Designing a nanobody against HybG

How does a binder hold a surface where greasy and charged side chains lie side by side? The site on the hydrogenase-2 operon protein HybG, from Fodinibacter luteus, consists of strands and loops that mix valines and a leucine with glutamates and arginines. A nanobody must cover the nonpolar patches while leaving the polar groups either water or a partner.

Target sequence: MCLGEIAQIVTVGPGREAVARGTSRVLELSLITLDEPVRPGDWVVVHSGFALSRLEPDEAREALALREAAPGPTPDPPMKGSA

Starting nanobody: QVQLVESGGGLVQAGGSLRLSCAVSGRTSNILAIGWFRQAPGKEREFVATIIVIGDVPLYADSVKGRFTISRDTAKNMVFLQMNSLKIEDTALYYCAVRPRGGRSFELTEGNFDYWGQGTQVTVSS

This is the structural model for those sequences.
């Protein structure tokens, strides 16, 4: 599993672009490196402004847990459809 | 360059409602996010709400979720902040702000928005 930045797609625009949200940041992304479509609520691994792969919900939870595996409880990732 | 004019501030009793408006003009075709920040005396300017122009998706600070609603009139280049259930701690100078596209990633903090209005005062009394 890649430990790059994990972000949840907020909206998809024209021209293979998207906006996503990480733990504390908003990200402008290019989707040109993905062969599959993404929809709002999907989780992606991000590097240098590119979405490299789409994660399944369980994979996203695990990846977020690893990044927050310093002392303390493991937070839950945002769910599709939560506001 | 982008110009922002806020309006709608004023004095309101706790529990009341107020609607702020932001008129956005100038070079508006390259905007990523339009939002609201506020600054109480002696505090740093803090994020309140933003709307991501692509898809008109709102994002809120935890302290205002469920009470404030941001919306946009796309035809008029207007952004609104409907503030309900106002509390004394909502008292602040409220600023409209814009972030242009092309910046990759950013935190929702004042340093990451490029254009600012002059602010409109909201005062909540008991």
């Amino acid at each position: 599993m890649c430990l790059g930045e994990i972000a949840q797609i907020v909206t998809v625009g024209p021209g293979r672009e998207a906006v996503a949200r990480g733990t504390s940041r908003v990200l402008e992304l290019s989707l040109i490196t993905l062969d599959e479509p993404v929809r709002p609520g999907d989780w992606v691994v991000v590097h240098s402004g590119f979405a490299l792969s789409r994660l399944e919900p369980d994979e996203a939870r695990e990846a977020l847990a690893l990044r927050e595996a310093a002392p303390g409880p493991t937070p839950d990732p945002p769910m599709k459809g939560s506001a | 360059q982008v110009q922002l004019v806020e309006s709608g501030g004023g004095l309101v009793q706790a529990g009341g409602s107020l609607r702020l408006s932001c008129a956005v003009s100038g070079r508006t075709s390259n905007i990523l996010a339009i939002g609201w920040f506020r600054q109480a005396p002696g505090k740093e300017r803090e994020f309140v709400a933003t709307i991501i122009v692509i898809g008109d998706v709102p994002l809120y600070a935890d302290s205002v979720k469920g009470r404030f609603t941001i919306s946009r009139d796309t035809a008029k280049n207007m952004v609104f902040l409907q503030m309900n259930s106002l509390k004394i701690e909502d008292t602040a100078l409220y600023y409209c702000a814009v972030r242009p596209r092309g910046g990759r990633s950013f935190e929702l903090t004042e340093g990451n928005f490029d254009y600012w209005g002059q602010g409109t005062q909201v005062t909540v009394s008991s």

All structures and binding effects here come from computation rather than measurement. Numbering runs sequentially along each chain, not by an antibody scheme, and substitutions are always in the binder.

At the start, the binder's CDR2 lies against target Val10, Thr11 and Val19. Its CDR3 runs along target Arg25 to Glu28 and forms a salt bridge with Glu17, while CDR1 also touches Glu28. Each round alters the current lead, initially this design, and is compared with it.

Problem: What happens with G103N and E107I, both in CDR3?

Solution: Predicted affinity is lower, and the starting design stays. Asn103 keeps the glycine's backbone hydrogen bond to target Glu28, and Ile107 rests on target Arg25 as the glutamate did. The contacts do not explain the loss, though removing a negative charge beside an arginine may contribute.

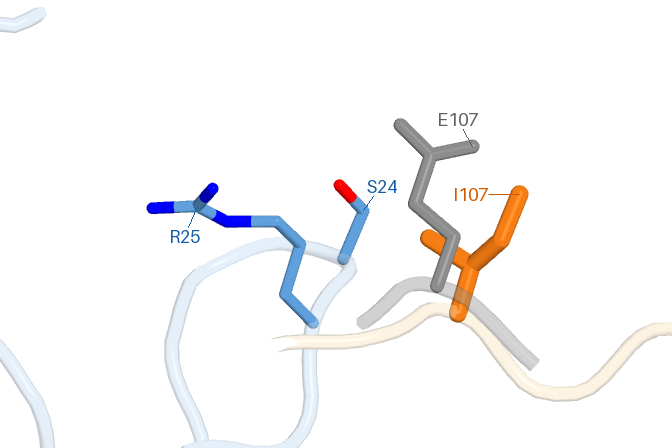
E107I is shown beside target Ser24 and Arg25, with the old side chain gray, the new one orange and target residues blue. Each close-up shows one of several predicted models, with close polar atoms joined by dashes; a bond that most other predictions lack is treated as absent in the text.

Problem: How does the binder fare with L32I in CDR1 and I54F in CDR2?

Solution: The pair is predicted to weaken binding and is dropped. Ile32 adds target Val19 to the leucine's contact with Glu28. Phe54 keeps the backbone hydrogen bond and packing at target Thr11 and spreads onto Val12, Gly13, Pro14 and Val19. Touching more of the target evidently need not mean fitting it better.

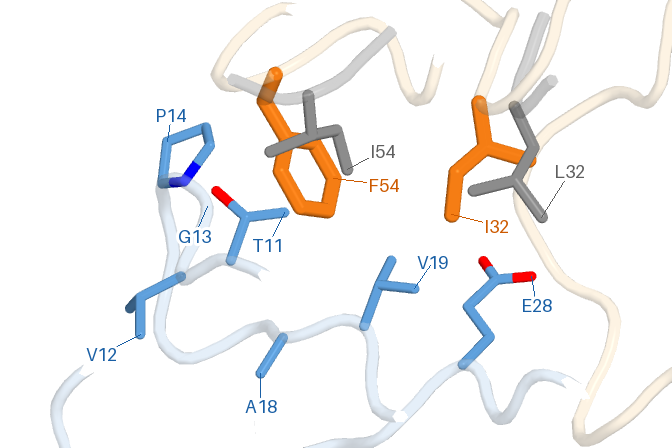
I54F and L32I are shown with target Thr11 to Pro14, Val19 and Glu28.

Problem: What comes of P100G and G103S in CDR3?

Solution: Modelled affinity falls, so neither is kept. Pro100 only grazes target Glu28, and glycine there makes no lasting contact. Ser103 preserves the backbone hydrogen bond to Glu28. With so little changing at the interface, the cost may lie in loop shape, since proline restrains a backbone and glycine frees it.

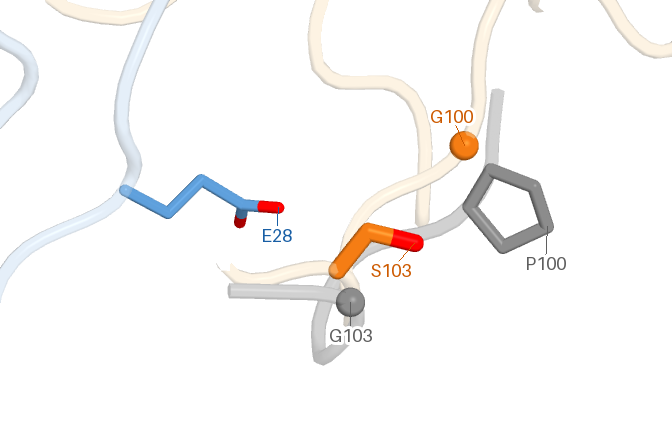
G103S and P100G are shown near target Glu28.

Problem: What is the effect of I54M in CDR2 with R104S in CDR3?

Solution: Predicted affinity is higher, and this becomes the current lead. Met54 retains the isoleucine's hydrogen bond and packing at target Thr11 and also lies across Val12, Gly13, Glu17, Ala18 and Val19. Its flexible, unbranched chain may follow this surface better than a rigid ring. Where Arg104 merely brushes target Val26 and Glu28, Ser104 bonds to Glu28 backbone to backbone. Either substitution, or both, could supply the gain.

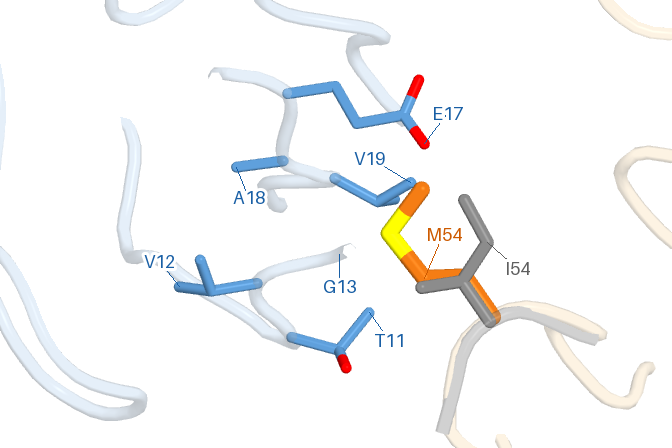
I54M is shown with target Thr11, Val12, Gly13, Glu17, Ala18 and Val19.

Problem: Where do G55K in CDR2 and F106Y in CDR3 take the design?

Solution: They are predicted to weaken binding greatly, and the lead stands. In the lead, Gly55 sits at the edge of target Thr11, while Phe106 packs against target Val26 and bonds to its backbone. The variant has no reliably modelled position on the target, so the effects of the long lysine and the added hydroxyl cannot be traced.

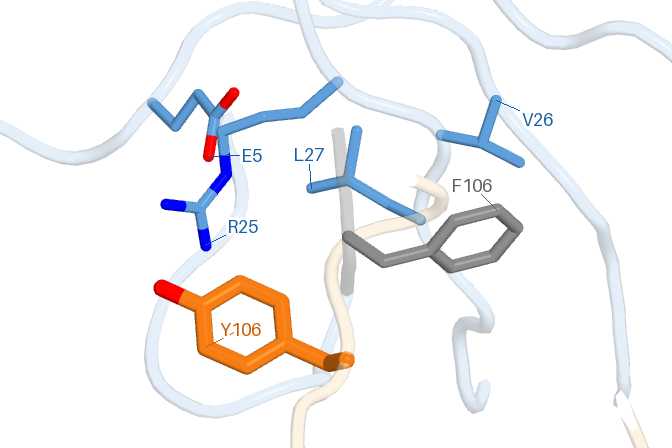
F106Y is laid onto the earlier design's pose, near target Glu5, Arg25, Val26 and Leu27.

Problem: What follows from L59F in CDR2 and S104P in CDR3?

Solution: Computed affinity drops, and both are set aside. Phe59 presses on target Val10, Arg21 and Val26, where leucine only skims the last two. But the binder shifts, Pro104 loses the serine's backbone bond to target Glu28, and binder Gly103 loses its bond there too. Proline has no amide hydrogen and bends the chain, which plausibly disrupts this pairing.

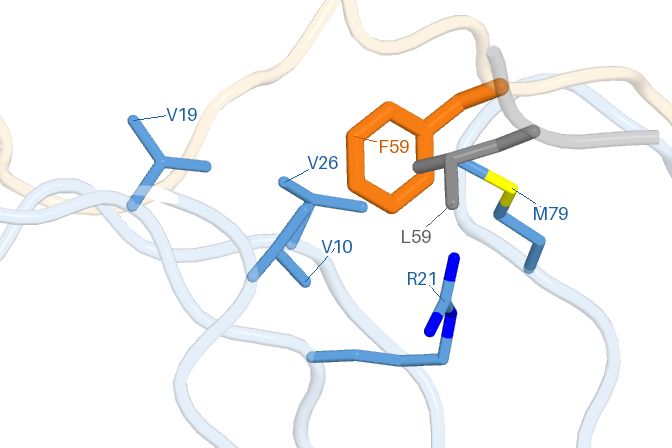
L59F is shown with target Val10, Val19, Arg21 and Val26.

Problem: How do I52M in CDR2 and G102R in CDR3 compare with the lead?

Solution: Their predicted affinity is lower, leaving the lead unchanged. Met52 extends from the isoleucine's partner, target Val19, to Val26, while binder Val57 loses its packing on target Thr11. Arg102 keeps the glycine's backbone bond to target Glu28. The longer side chain at 52 may disturb how CDR2 sits.

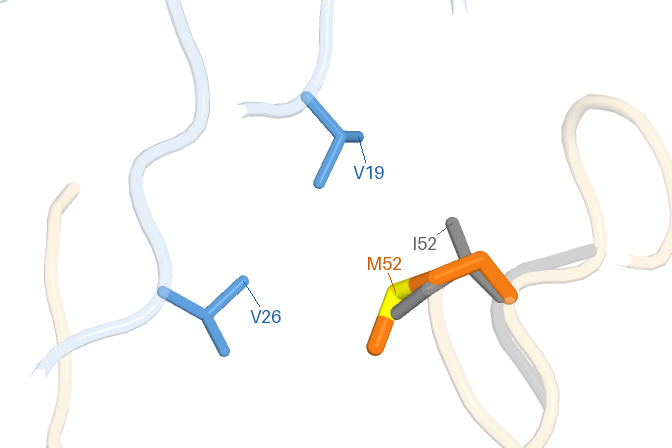
I52M is shown with target Val19 and Val26, the old binder laid onto the new pose.

Problem: And I52F in CDR2 with S105V in CDR3?

Solution: Predicted affinity is much lower, and the pair is discarded. Phe52 reaches target Val10 and Val26 as well as Val19. Val105 keeps the serine's contact with target Leu27 and lies against Arg25, but has no hydroxyl to hydrogen-bond with that arginine. The lost bond, a crowding ring, or both may be responsible.

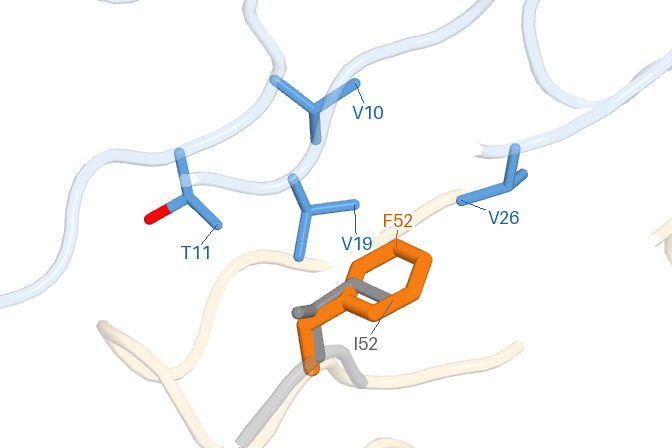
I52F is shown with target Val10, Thr11, Val19 and Val26, the old binder laid onto the new pose.

Problem: What do the neighbouring CDR3 substitutions F106P and E107D do?

Solution: They are predicted to weaken binding and are not retained. The binder shifts: Pro106 leaves target Val26 for Leu27 and Gly49 and pairs with the Glu28 backbone. Asp107 forms a salt bridge with target Arg25, which the glutamate hardly reaches in this lead. Binder Arg99 gains a salt bridge to Glu28, and binder Leu59 and Leu108 make new contacts with Val26. However, Met54 comes off target Ala18 and Val19, and Gly103 loses its Glu28 bond. The new salt bridges apparently do not repay the losses.

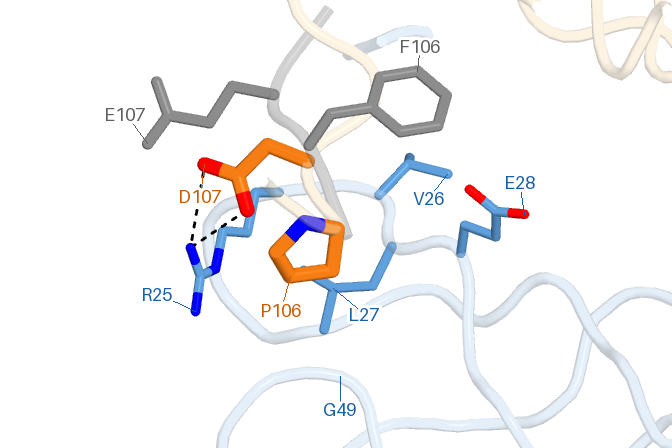
F106P and E107D are shown with target Arg25 to Glu28 and Gly49, the old binder laid onto the new pose.

Problem: What about L59V in CDR2 together with G102P in CDR3?

Solution: Modelled affinity falls sharply, so the lead remains. Leu59 has only faint contact with target Arg21 and Val26, whereas Gly102 makes a backbone hydrogen bond to target Glu28. No dependable complex emerges for the variant. Proline could obstruct that bond, but this is only an inference.

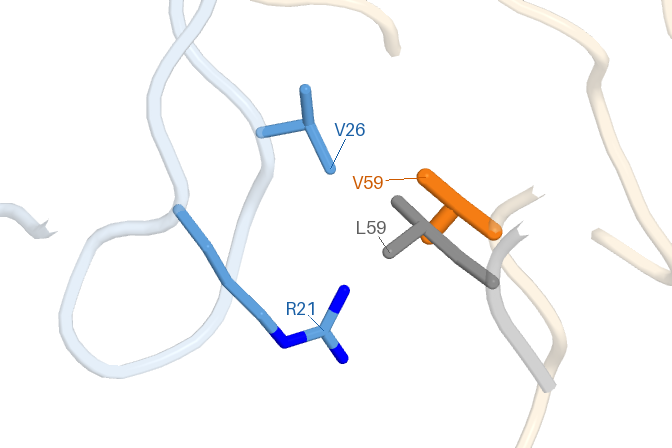
L59V is shown near target Arg21 and Val26.

Problem: How does L32I in CDR1 behave alongside S105P in CDR3?

Solution: The combination is predicted to weaken binding markedly and is dropped. Ile32 again touches target Val19 besides Glu28. Pro105 sits on target Arg25 and Leu27 without the serine's hydrogen bond, and binder Ser104 loses its backbone pairing with Glu28. Proline may therefore both remove a polar contact and distort its neighbour.

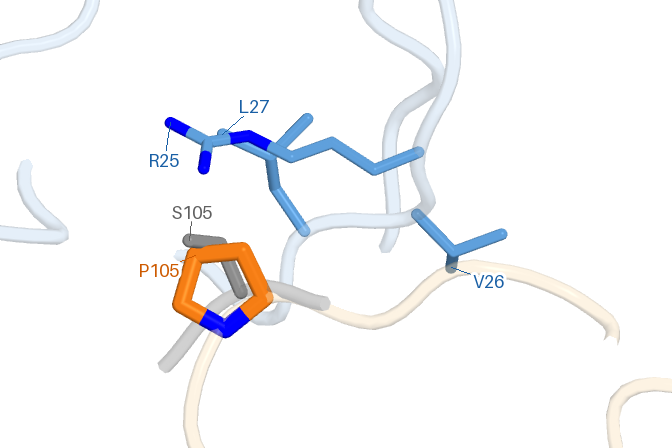
S105P is shown with target Arg25, Val26 and Leu27.

Problem: What results from L59Y in CDR2 and L108M in CDR3?

Solution: Predicted affinity is far lower, and neither goes forward. The binder moves, and Tyr59, like the leucine before it, makes only glancing contacts, now with target Val10, Arg21, Gly81 and Ser82. Met108 scarcely reaches target Val26, against which Leu108 packs. A nonpolar contact seems to be given up with nothing firm in return.

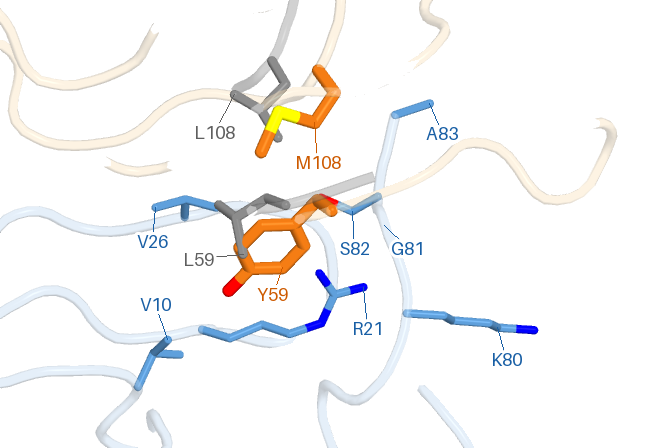
L59Y and L108M are shown with target Val10, Arg21, Val26, Gly81 and Ser82.

Problem: What happens when S104R restores the original arginine in CDR3 and S105T accompanies it?

Solution: Computed affinity is lower, and both serines stay. Arg104 has a backbone hydrogen bond to target Glu28, but no longer the serine's backbone-to-backbone pairing. Thr105 packs against target Arg25 and Leu27 yet lacks the hydrogen bond to Arg25, despite its hydroxyl. Its extra methyl may orient that group differently.

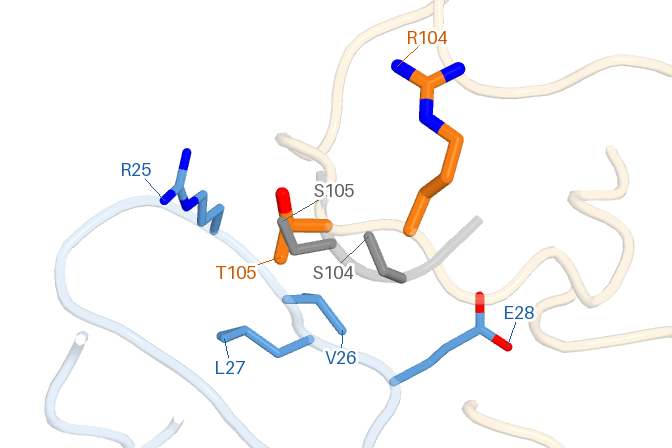
S104R and S105T are shown with target Arg25 to Glu28.

Problem: How does the design respond to M54V in CDR2 and E107G in CDR3?

Solution: Predicted affinity drops steeply, and the lead is kept. Met54 covers a broad patch of the target, while Glu107 only brushes target Ser24 and Arg25. The variant cannot be placed with confidence. Valine is probably too short to cover the methionine's patch, though glycine could also loosen CDR3.

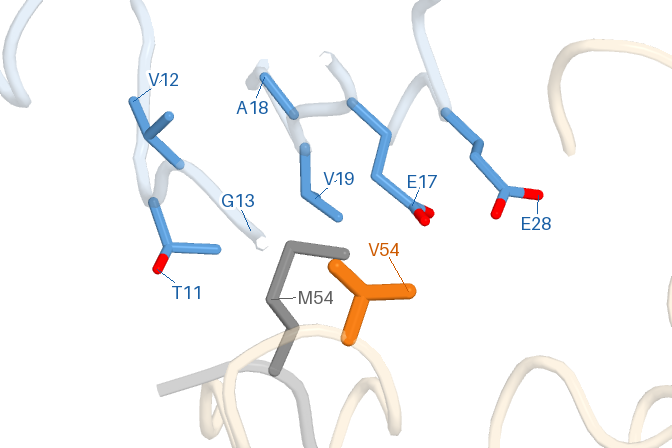
M54V is shown with target Thr11 to Gly13 and Glu17 to Val19.

Problem: What does V57A in CDR2 do when paired with G102R in CDR3?

Solution: The pair is predicted to strengthen binding and gives the new current lead. Ala57 keeps the valine's contact with target Thr11 but gives up Val10, which binder Leu59 now packs against. The smaller side chain may let CDR2 settle differently. Arg102 maintains the backbone bond to target Glu28 and adds positive charge nearby, without a modelled salt bridge. G102R also appears in the unfavorable pair with I52M, so its own contribution is unresolved.

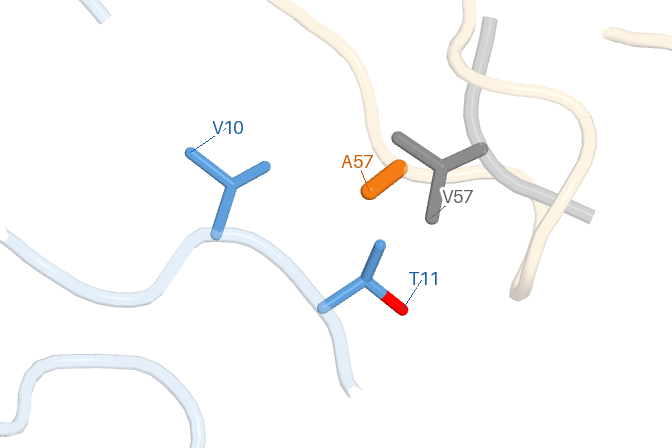
V57A is shown with target Val10 and Thr11.

Problem: What is the outcome of R101Y and G103D in CDR3?

Solution: Predicted affinity is much lower, and the lead holds. Tyr101 forfeits the arginine's salt bridge with target Glu17 and only grazes Glu28. Asp103 keeps the glycine's backbone bond but brings a negative charge close to target Glu28, and binder Ser104 loses one of its bonds to that residue. Both changes look poorly matched to these acidic side chains.

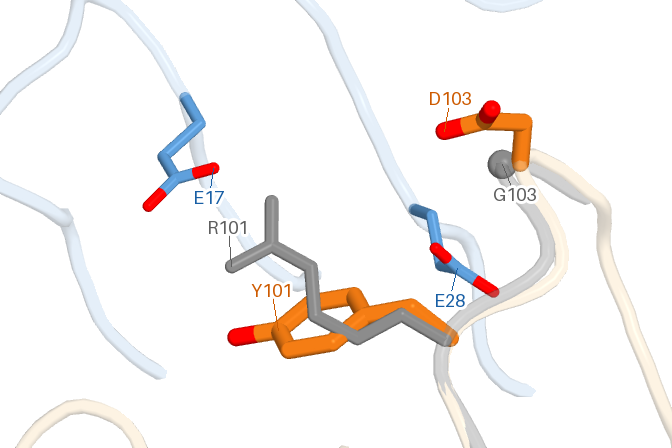
G103D and R101Y are shown with target Glu17 and Glu28.

Problem: How do S104H and F106Y in CDR3 work together?

Solution: They are predicted to weaken binding substantially and are left out. His104 only skims target Val26 and Glu28, losing both of the serine's hydrogen bonds to Glu28. Tyr106 preserves the phenylalanine's packing and backbone bond at Val26, while binder Met54 slips off target Ala18 and Val19. The lost bonds offer one explanation, but both variants carrying F106Y fare badly, so tyrosine may share the blame.

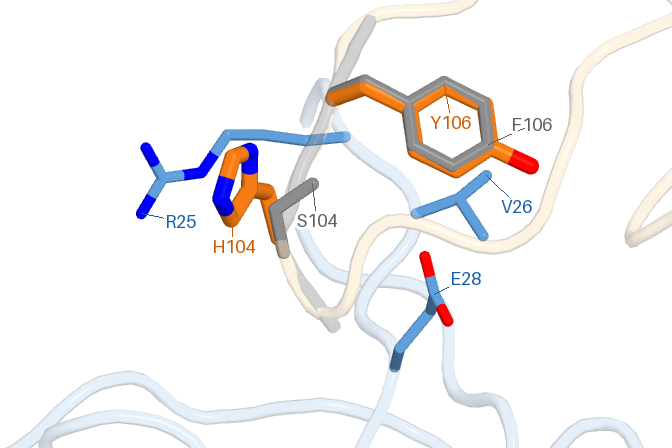
F106Y and S104H are shown with target Arg25, Val26 and Glu28.

Problem: What do I52Y in CDR2 and S105G in CDR3 bring?

Solution: Modelled affinity is far lower, and both are rejected. Tyr52 keeps target Val19 and trades Thr11 for Val10 and Val26, while binder Leu59 loses Val10. Gly105 loses the serine's hydrogen bond to target Arg25 and its packing on Arg25 and Leu27. Binder Ser104 also loses both bonds to target Glu28. Bulk in one loop and slack in the other may each unsettle the fit.

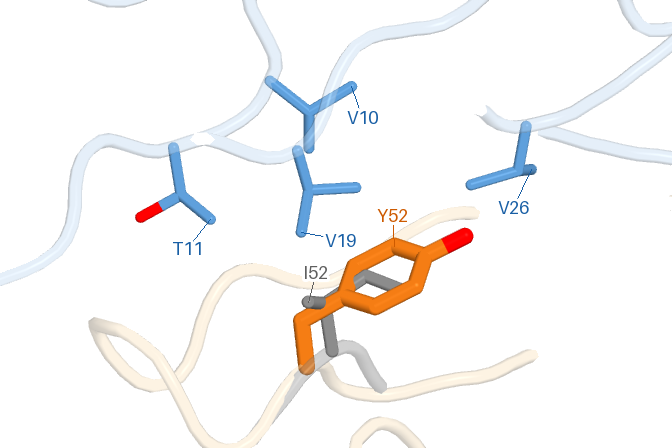
I52Y is shown with target Val10, Thr11, Val19 and Val26.

The best design overall carries I54M, V57A, G102R and R104S. Its predicted affinity is much higher than that of the starting nanobody, and its interface is modelled with moderate confidence.

Final nanobody: QVQLVESGGGLVQAGGSLRLSCAVSGRTSNILAIGWFRQAPGKEREFVATIIVMGDAPLYADSVKGRFTISRDTAKNMVFLQMNSLKIEDTALYYCAVRPRRGSSFELTEGNFDYWGQGTQVTVSS

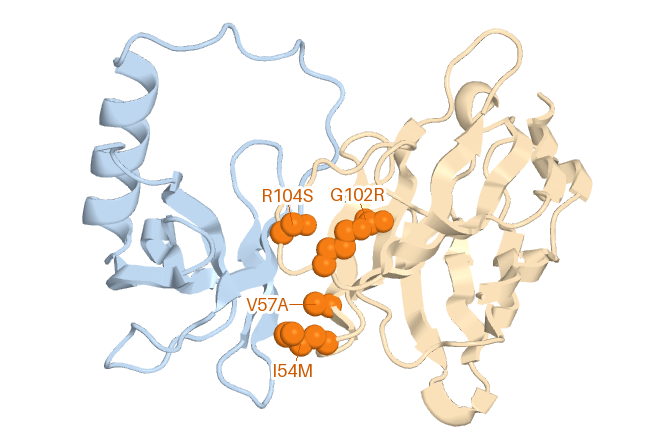
The whole final complex is shown with the target pale blue, the binder pale orange and the side chains that differ from the start as orange spheres.

What, then, does this target want? Every substitution is tested in a pair, so preferences at single positions are inferences. In CDR2, the predictions favor a compact isoleucine at 52 on target Thr11 and Val19, a flexible methionine at 54 across the neighbouring strands, and a small alanine at 57 with Leu59 on target Val10. In CDR1, they favor leaving Leu32 against target Glu28.

In CDR3, they favor Arg101 opposite target Glu17 and a backbone at 102 to 104 free to hydrogen-bond with target Glu28, with arginine accepted at 102, glycine at 103 and serine at 104. Ser105 offers a small hydroxyl to target Arg25, while nonpolar Phe106 and Leu108 cover target Val26. The predictions argue against aromatic rings at 52, 54 and 59, proline at 102 or 104 to 106, and negative charge beside Glu28, and they favor preserving the hydrogen bonds along the target's strand over simply adding contacts.